A nanobody against a resolvase N-terminal domain

The target was the N-terminal domain of a resolvase from Actinomycetes. The site lay across its strands, the loops beside them and the edge of a helix. All structures and binding effects described here were inferred by computation, and none was observed experimentally.

Target sequence: MGLIHAWRMQRLVSDARTAFERGDLTFIAGFDIDTRRRVSMKQIRREIDLIINAVEPIGWECVSVEPFLASVKIDFLRQS

Starting nanobody (VHH): QVQLVESGGGLVQAGDSLTLSCAASGRTSDIRISGWFRQHPGKEREFVASIRWSDGSTYYADSVKGRFTISRDDVKNMVYLQMNSLKPEDTAVYYCAAVEMSTYGGTIRLKTYWGQGTQVTVSS

Predicted structure:
Amino acid sequence: MGLIHAWRMQRLVSDARTAFERGDLTFIAGFDIDTRRRVSMKQIRREIDLIINAVEPIGWECVSVEPFLASVKIDFLRQS
Amino acid sequence: QVQLVESGGGLVQAGDSLTLSCAASGRTSDIRISGWFRQHPGKEREFVASIRWSDGSTYYADSVKGRFTISRDDVKNMVYLQMNSLKPEDTAVYYCAAVEMSTYGGTIRLKTYWGQGTQVTVSS
Repeated sequence: MGLIHAWRMQRLVSDARTAFERGDLTFIAGFDIDTRRRVSMKQIRREIDLIINAVEPIGWECVSVEPFLASVKIDFLRQS
Repeated sequence: QVQLVESGGGLVQAGDSLTLSCAASGRTSDIRISGWFRQHPGKEREFVASIRWSDGSTYYADSVKGRFTISRDDVKNMVYLQMNSLKPEDTAVYYCAAVEMSTYGGTIRLKTYWGQGTQVTVSS
């Protein structure tokens, strides 16, 4: 089961495309982990990979993944 | 820390050319991408051009393609914006930007630095 809802993924990709088209040099994505549920590190890594694979083809490069409390922050740098 | 200083702005006529310069000082070895942005009166800052430091690849806003050229002098830590065929709608404050990617405490950090801006005014 994915940690991020399909609607939220579509919105994240739309935001990444908008940021790229307006010329932003960086883009920050992330998701929250529902602490009321048991979530494995394998599921978290899979969600990170899904986001990276959806965002990088737009023109971004993932340069950092940072866990913070019950959320994950993924930093992207404009590739070109 | 990185400091950016723009120069080369001024008042010109439509059709003229102008070159903006951006001098980077401080810890410049961690800069990965530089760019130029501009801000028209009463509007948000908008992207003009960017250049990736690793391979020199460039990207331009549609409104300036074919007229503006971004370039970099890696020895002098300078970034340039050559502006040709200037139009009154190019009138704005132009800002140099640079993104530093550094490691601090084992964590990768991205930080964007901005210059103070240089005014370009294009009269018809």

Residues are numbered sequentially along each chain, not by an antibody scheme. In the starting model, the binder's CDR1 lay against target Leu25, Leu77 and Arg78, and framework Phe37 and Phe47 met the target loop holding Gly23 and Leu25. CDR2 faced target Phe20, Glu61 and the end of the chain, Arg78 to Ser80. CDR3 reached across Leu25, Thr26, Leu77 and the strand running from Val63 to Glu66. Each variant was built on, and compared with, the best design so far, called the reference.

1. The variant with S57H in CDR2 and L110W in CDR3 was predicted to bind far more weakly than the starting design. Binder Ser57 had only grazed target Gln79 and Ser80, while Leu110 had packed against target Thr26 and Val63. No reliable pose emerged for the variant. Both new side chains were larger, so crowding was plausible, but neither could be singled out.

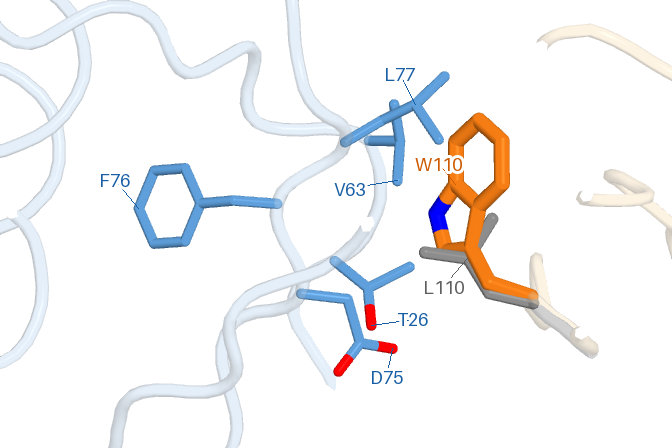
L110W overlaid on the reference pose near target Thr26, Val63 and Leu77, with the old side chain in gray, the new one in orange and target residues in blue. Dashes in these pictures mark polar contacts in a single prediction; the description keeps to bonds found in a majority of the models.

2. T107I, in CDR3, was expected to leave affinity about the same. Threonine and isoleucine both rested against target Glu66, which suggested that the threonine hydroxyl contributed little there. The reference kept Thr107.

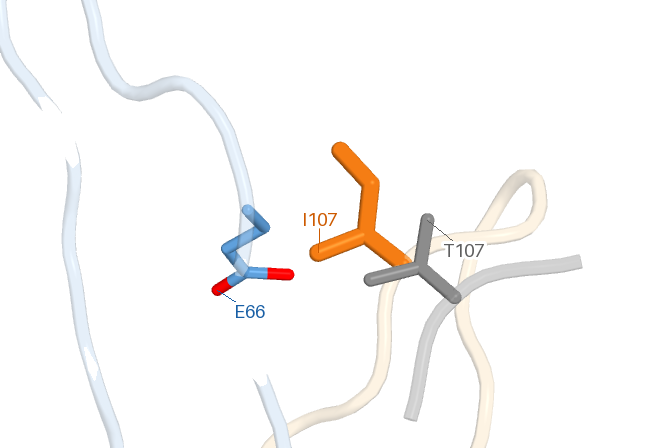
T107I beside target Glu66.

3. Combining S57Q in CDR2 with A97K at the base of CDR3 was expected to hurt badly. Binder Ala97 had just brushed target Leu25, and Ser57 had lightly touched Gln79 and Ser80. The variant could not be placed on the target with confidence. A long, charged lysine may have fitted poorly beside a leucine, though the glutamine could also have been responsible.

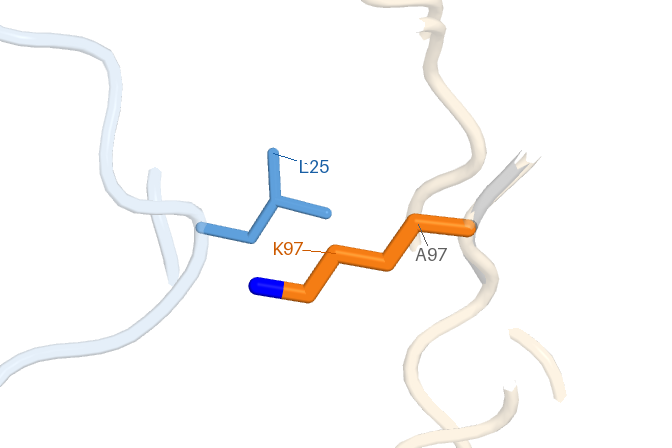
A97K overlaid on the reference pose beside target Leu25.

4. With I108T in CDR3, the nanobody was predicted to bind more tightly. Binder Ile108 had simply packed against target Ser64. Threonine kept that contact and hydrogen-bonded to target Glu66 through both its side chain and its backbone. A small hydroxyl-bearing residue apparently suited this polar stretch of strand better than a hydrocarbon did. This variant became the reference.

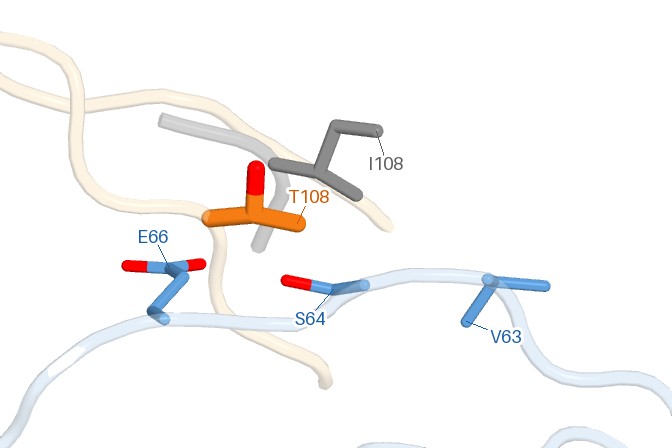
I108T with target Val63, Ser64 and Glu66.

5. I33V, in CDR1, underperformed in silico. Binder Ile33 had reached target Leu25, Leu77 and Arg78. Valine, shorter by one carbon, still met the leucines but no longer reached Arg78. That lost packing probably accounted for the decline, and the reference was unchanged.

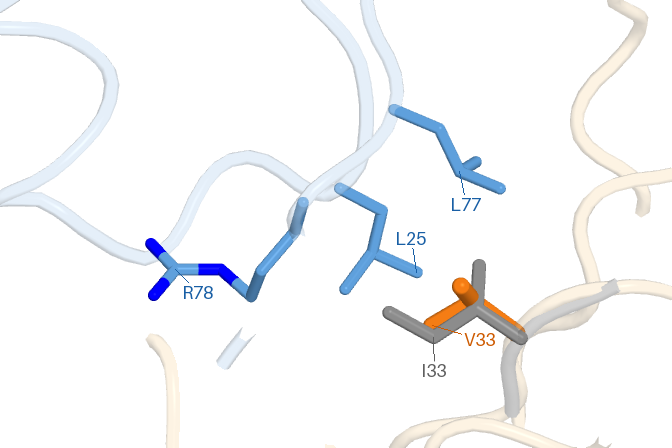
I33V among target Leu25, Leu77 and Arg78.

6. Pairing I33V with R52N in CDR2 was expected to enhance affinity. Val33 again fell short of target Arg78. Binder Arg52 had formed a salt bridge with target Glu61; asparagine replaced it with a hydrogen bond, while still bonding to the Arg78 backbone and packing against Gln79. Nearby, binder Asp55 gained a hydrogen bond to Gln79, and Tyr59 lost contact with Arg78. Since I33V alone had been unfavorable, R52N made the difference in this background, perhaps by letting CDR2 settle differently. Both changes entered the reference.

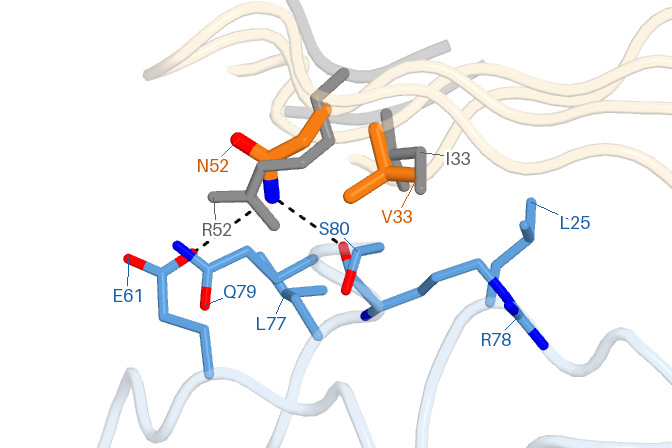
R52N and I33V with target Leu25, Glu61, Leu77, Arg78 and Gln79.

7. N52R, together with S102T in CDR3, was expected to reduce affinity sharply. The returning arginine packed against target Gln79 but made neither of asparagine's hydrogen bonds, to Glu61 and the Arg78 backbone. Binder Asp55 lost its bond to Gln79, Val33 left target Leu25 and Leu110 left Leu77, although Tyr59 regained Arg78. Position 102 had no lasting contact with either side chain. The interface seemed to have loosened broadly, but the blame could not be divided between the changes, and both were dropped.

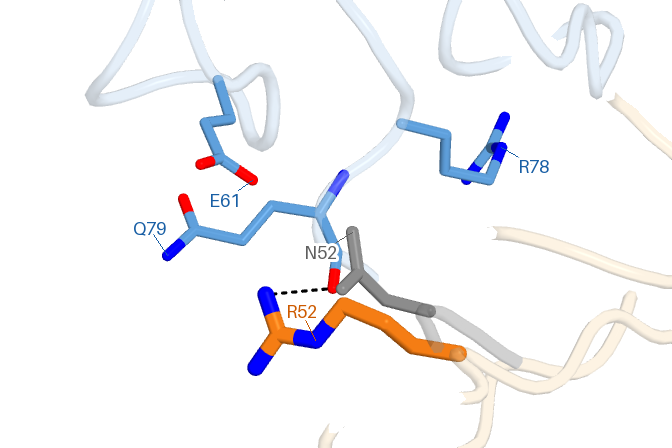
N52R near target Glu61, Arg78 and Gln79.

8. A variant carrying V33L in CDR1 and S54V in CDR2 was predicted to bind more weakly. Leucine met the same target residues as valine, Leu25 and Leu77. Binder Ser54 had skimmed target Glu61, whereas Val54 made no steady contact. Meanwhile, binder Asn52 lost its hold on Glu61, Arg78 and Gln79. Either change might have displaced it, and neither was kept.

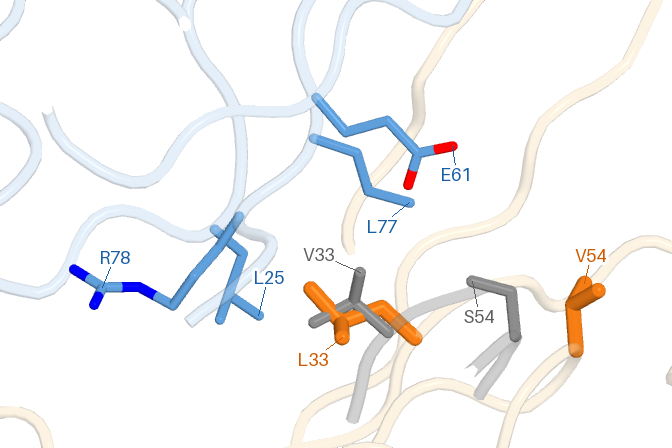
V33L and S54V with target Leu25, Glu61, Leu77 and Arg78.

9. Y104I, in CDR3, performed about as well as the reference in silico. Neither side chain engaged the target consistently, so the neutral result fitted a position outside the interface. Tyr104 stayed.

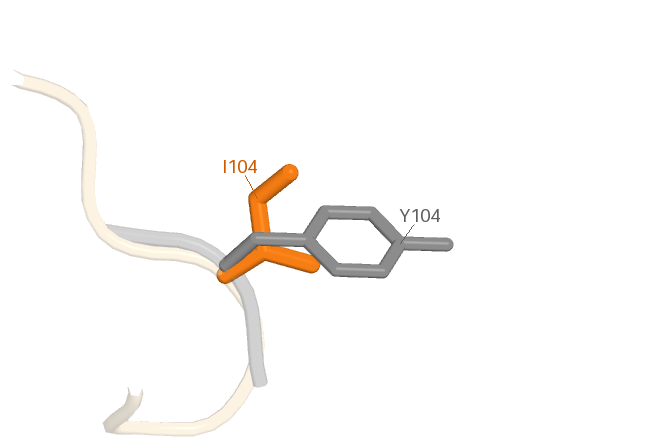
Y104I, with no target residue close enough to be drawn.

10. N52R combined with D55S, both in CDR2, outperformed the reference in silico. This time the arginine formed a salt bridge with target Glu61, kept the hydrogen bond to the Arg78 backbone and packed against Leu77 and Gln79. Ser55 only grazed Gln79, giving up the aspartate's hydrogen bond. Binder Ser50 gained bonds to Arg78 and the Ser80 backbone, and Phe47 reached target Arg22, while Thr108 lost a bond to Glu66 and Leu110 lost contact with Asp75. The contrast with variant 7 suggested that arginine's value depended on its surroundings. Removing a negative charge nearby may have helped it engage Glu61, though the starting design had made that bridge with Asp55 present, and D55S was never tested alone. The pair was carried forward as the new reference.

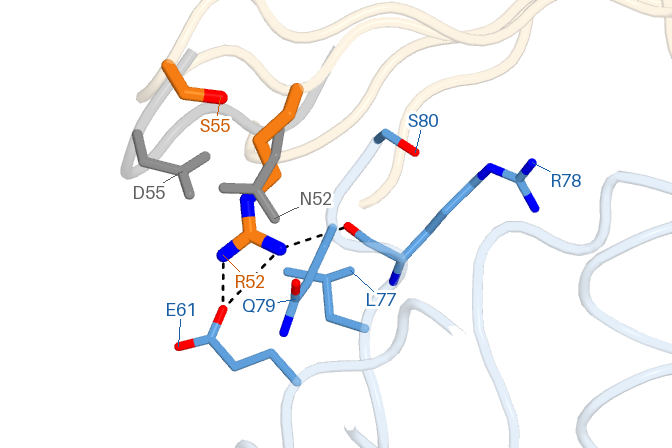
N52R and D55S with target Glu61, Leu77, Arg78, Gln79 and Ser80.

11. The CDR2 changes S50Y and R52G were predicted to make binding much weaker. Glycine had no side chain to offer target Glu61 and scarcely touched Gln79 and Ser80. Tyr50 leaned on target Arg78 without serine's hydrogen bonds. Target Ser80 traded binder Ser57 and Tyr59 for Val33 and the backbones of Ser54 and Ser55. These new contacts apparently did not make up for the lost polar network.

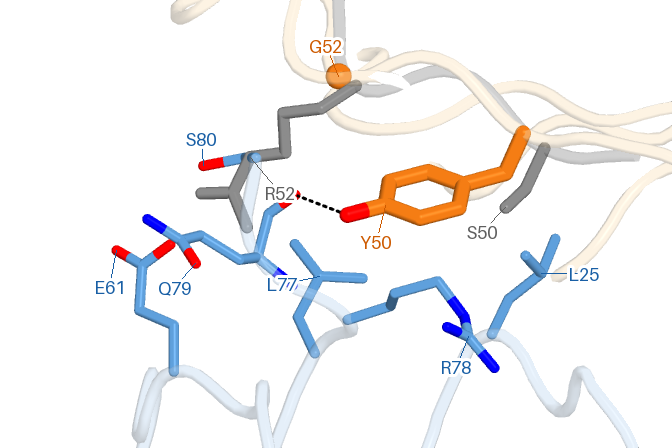
R52G and S50Y near target Glu61, Arg78, Gln79 and Ser80.

12. R52T with S57N, again in CDR2, underperformed by a wide margin in silico. Threonine hydrogen-bonded to the backbone of target Arg78 and Gln79 but did not engage Glu61. Asn57 made only glancing contact where serine had packed against target Ser80. Binder Ser50 lost its hydrogen bonds, and Phe47 left Arg22. Backbone bonds from position 52 thus seemed insufficient, although S57N may have shared the cost.

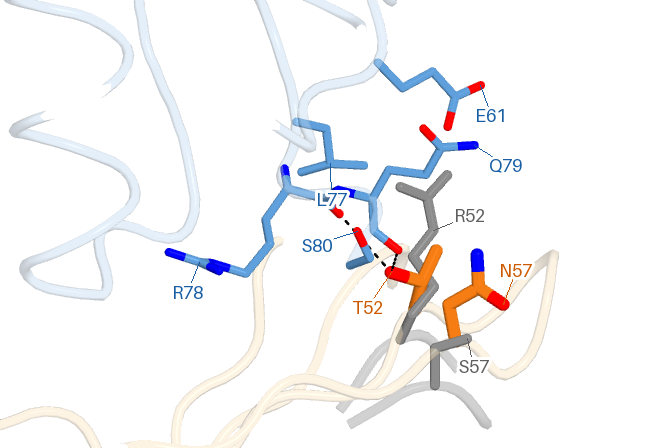
R52T and S57N with target Glu61, Arg78, Gln79 and Ser80.

13. For R52Y in CDR2 plus R109T in CDR3, a large drop in affinity was expected. Binder Arg109 had made no regular contact with the target, whereas Arg52 had linked target Glu61 to Arg78. Modelling yielded no dependable pose. Putting a rigid, uncharged ring at position 52 was the likelier cause, but an indirect effect of R109T could not be excluded.

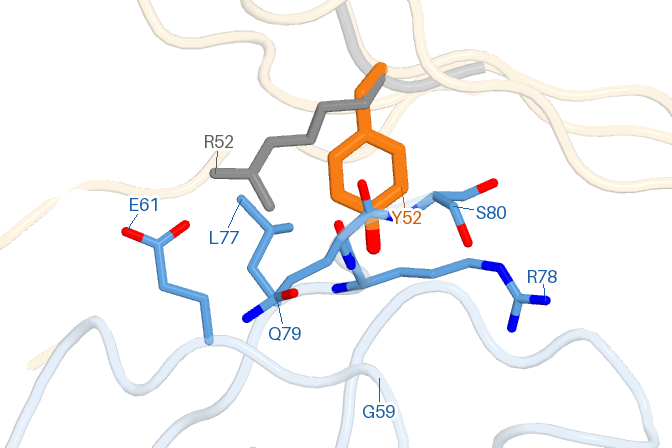
R52Y overlaid on the reference pose near target Glu61, Leu77, Arg78 and Gln79.

14. The CDR3 pair M101Q and T107I was expected neither to help nor to hurt appreciably. Glutamine packed against target Val63 as methionine had, suggesting that reach mattered more than polarity. Position 107 touched target Glu66 only lightly with either side chain. Binder Arg52 lost its contact with Leu77 at no evident cost. The reference stood.

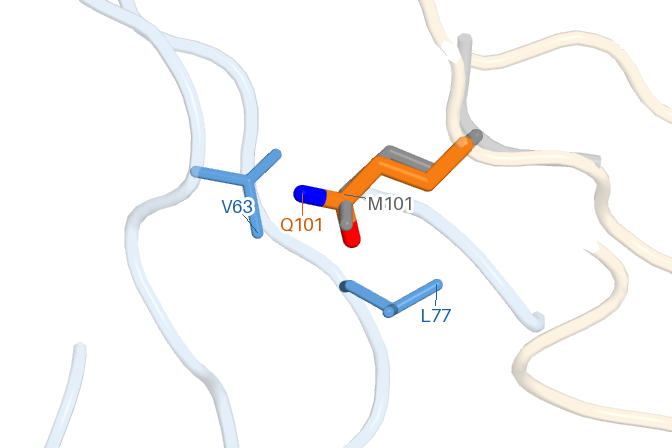
M101Q near target Val63 and Leu77.

15. With R52L and Y59H in CDR2, the design was predicted to bind far more weakly. Leucine packed against target Arg78 and Gln79 but could supply neither the salt bridge nor the side-chain hydrogen bond. Binder Tyr59 had lain against target Phe20 and Ser80 and made a backbone-to-backbone bond with Ser80; the smaller histidine merely skimmed that surface. Binder Ser50 lost its bonds and Phe37 left target Gly23, losses that a new Thr108 backbone bond to Ser64 seemingly did not offset.

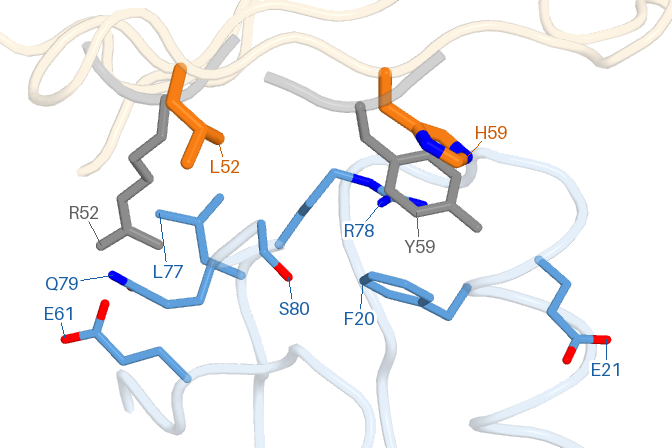
R52L and Y59H with target Phe20, Glu61, Arg78, Gln79 and Ser80.

16. Y59S, alone in CDR2, was expected to reduce affinity. Serine still touched target Ser80 and formed a hydrogen bond to Arg78, but the Phe20 packing and the backbone bond to Ser80 disappeared. Binder Phe47 shifted from target Arg22 to Arg78, Leu110 left Val63, and Thr108 gained bonds to Glu66 and Lys73. The tyrosine ring appeared to be worth more than these new polar contacts, so it was retained.

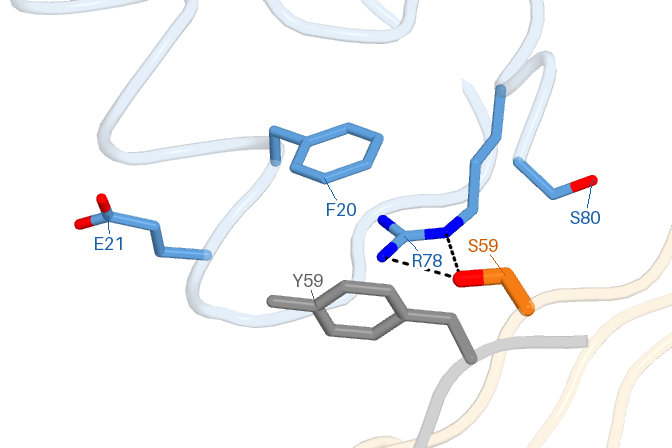
Y59S near target Phe20, Arg78 and Ser80.

17. R52S and Y59L, both in CDR2, were expected to hurt severely. They removed the charge that had paired with target Glu61 and the ring that had rested on Phe20. No trustworthy pose was obtained, leaving their separate effects unknown.

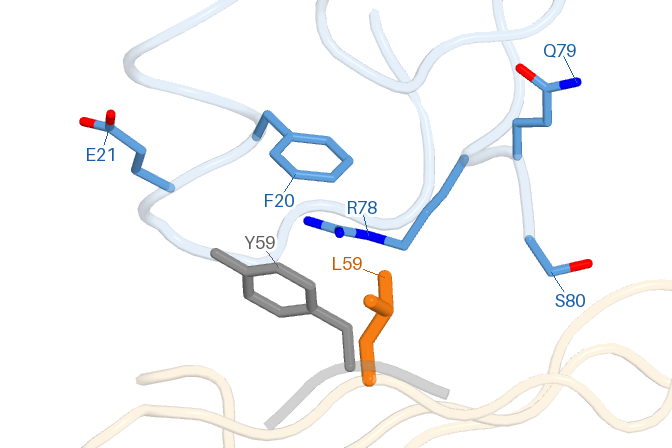
Y59L overlaid on the reference pose near target Phe20, Arg78 and Ser80.

The best design overall was variant 10, which differed from the start by I33V, D55S and I108T, with Arg52 restored. It was predicted to bind far more tightly than the starting nanobody, and its interface was modelled with confidence.

Final sequence: QVQLVESGGGLVQAGDSLTLSCAASGRTSDIRVSGWFRQHPGKEREFVASIRWSSGSTYYADSVKGRFTISRDDVKNMVYLQMNSLKPEDTAVYYCAAVEMSTYGGTTRLKTYWGQGTQVTVSS

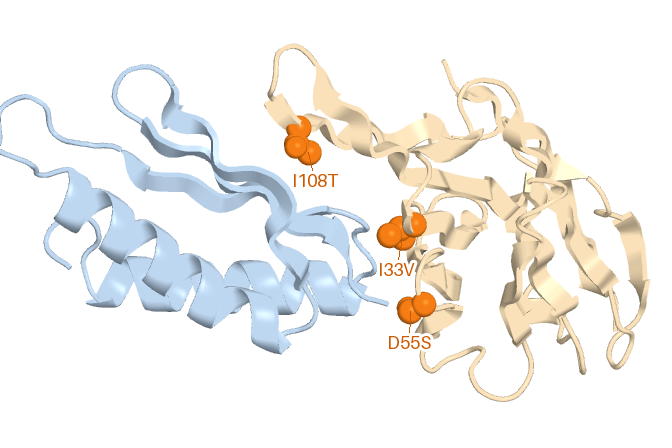
The final complex, with the target in pale blue, the binder in pale orange and the side chains that differ from the start as orange spheres.

For this target, the predictions favored a CDR2 that gripped both Glu61 and the Arg78 to Ser80 segment. Binder position 52 needed a hydrogen-bond donor able to reach Glu61: arginine in the best design, alongside Ser55, or asparagine in an earlier one. Variants with glycine, serine, threonine, leucine or tyrosine there all fared much worse, though each carried a second change. Binder Ser50 bonded to target Arg78 and Ser80, Ser57 fitted against Ser80, and position 59 did best with tyrosine against Phe20.

The rest of the favored interface relied mostly on packing. Binder Arg32, Val33 and Val99 covered target Leu77, Phe37 and Phe47 met the region from Arg22 to Leu25, and Val99, Met101 and Leu110 together covered Thr26 and Val63. Beside target Ser64 and Glu66, position 108 preferred threonine to isoleucine, while positions 101, 104 and 107 tolerated the substitutions tried. The predictions argued against losing the link to Glu61, removing the Tyr59 ring or shortening Ile33 without a compensating change. Less certainly, since these came only in pairs, they also disfavored larger side chains at positions 50, 57, 97 and 110.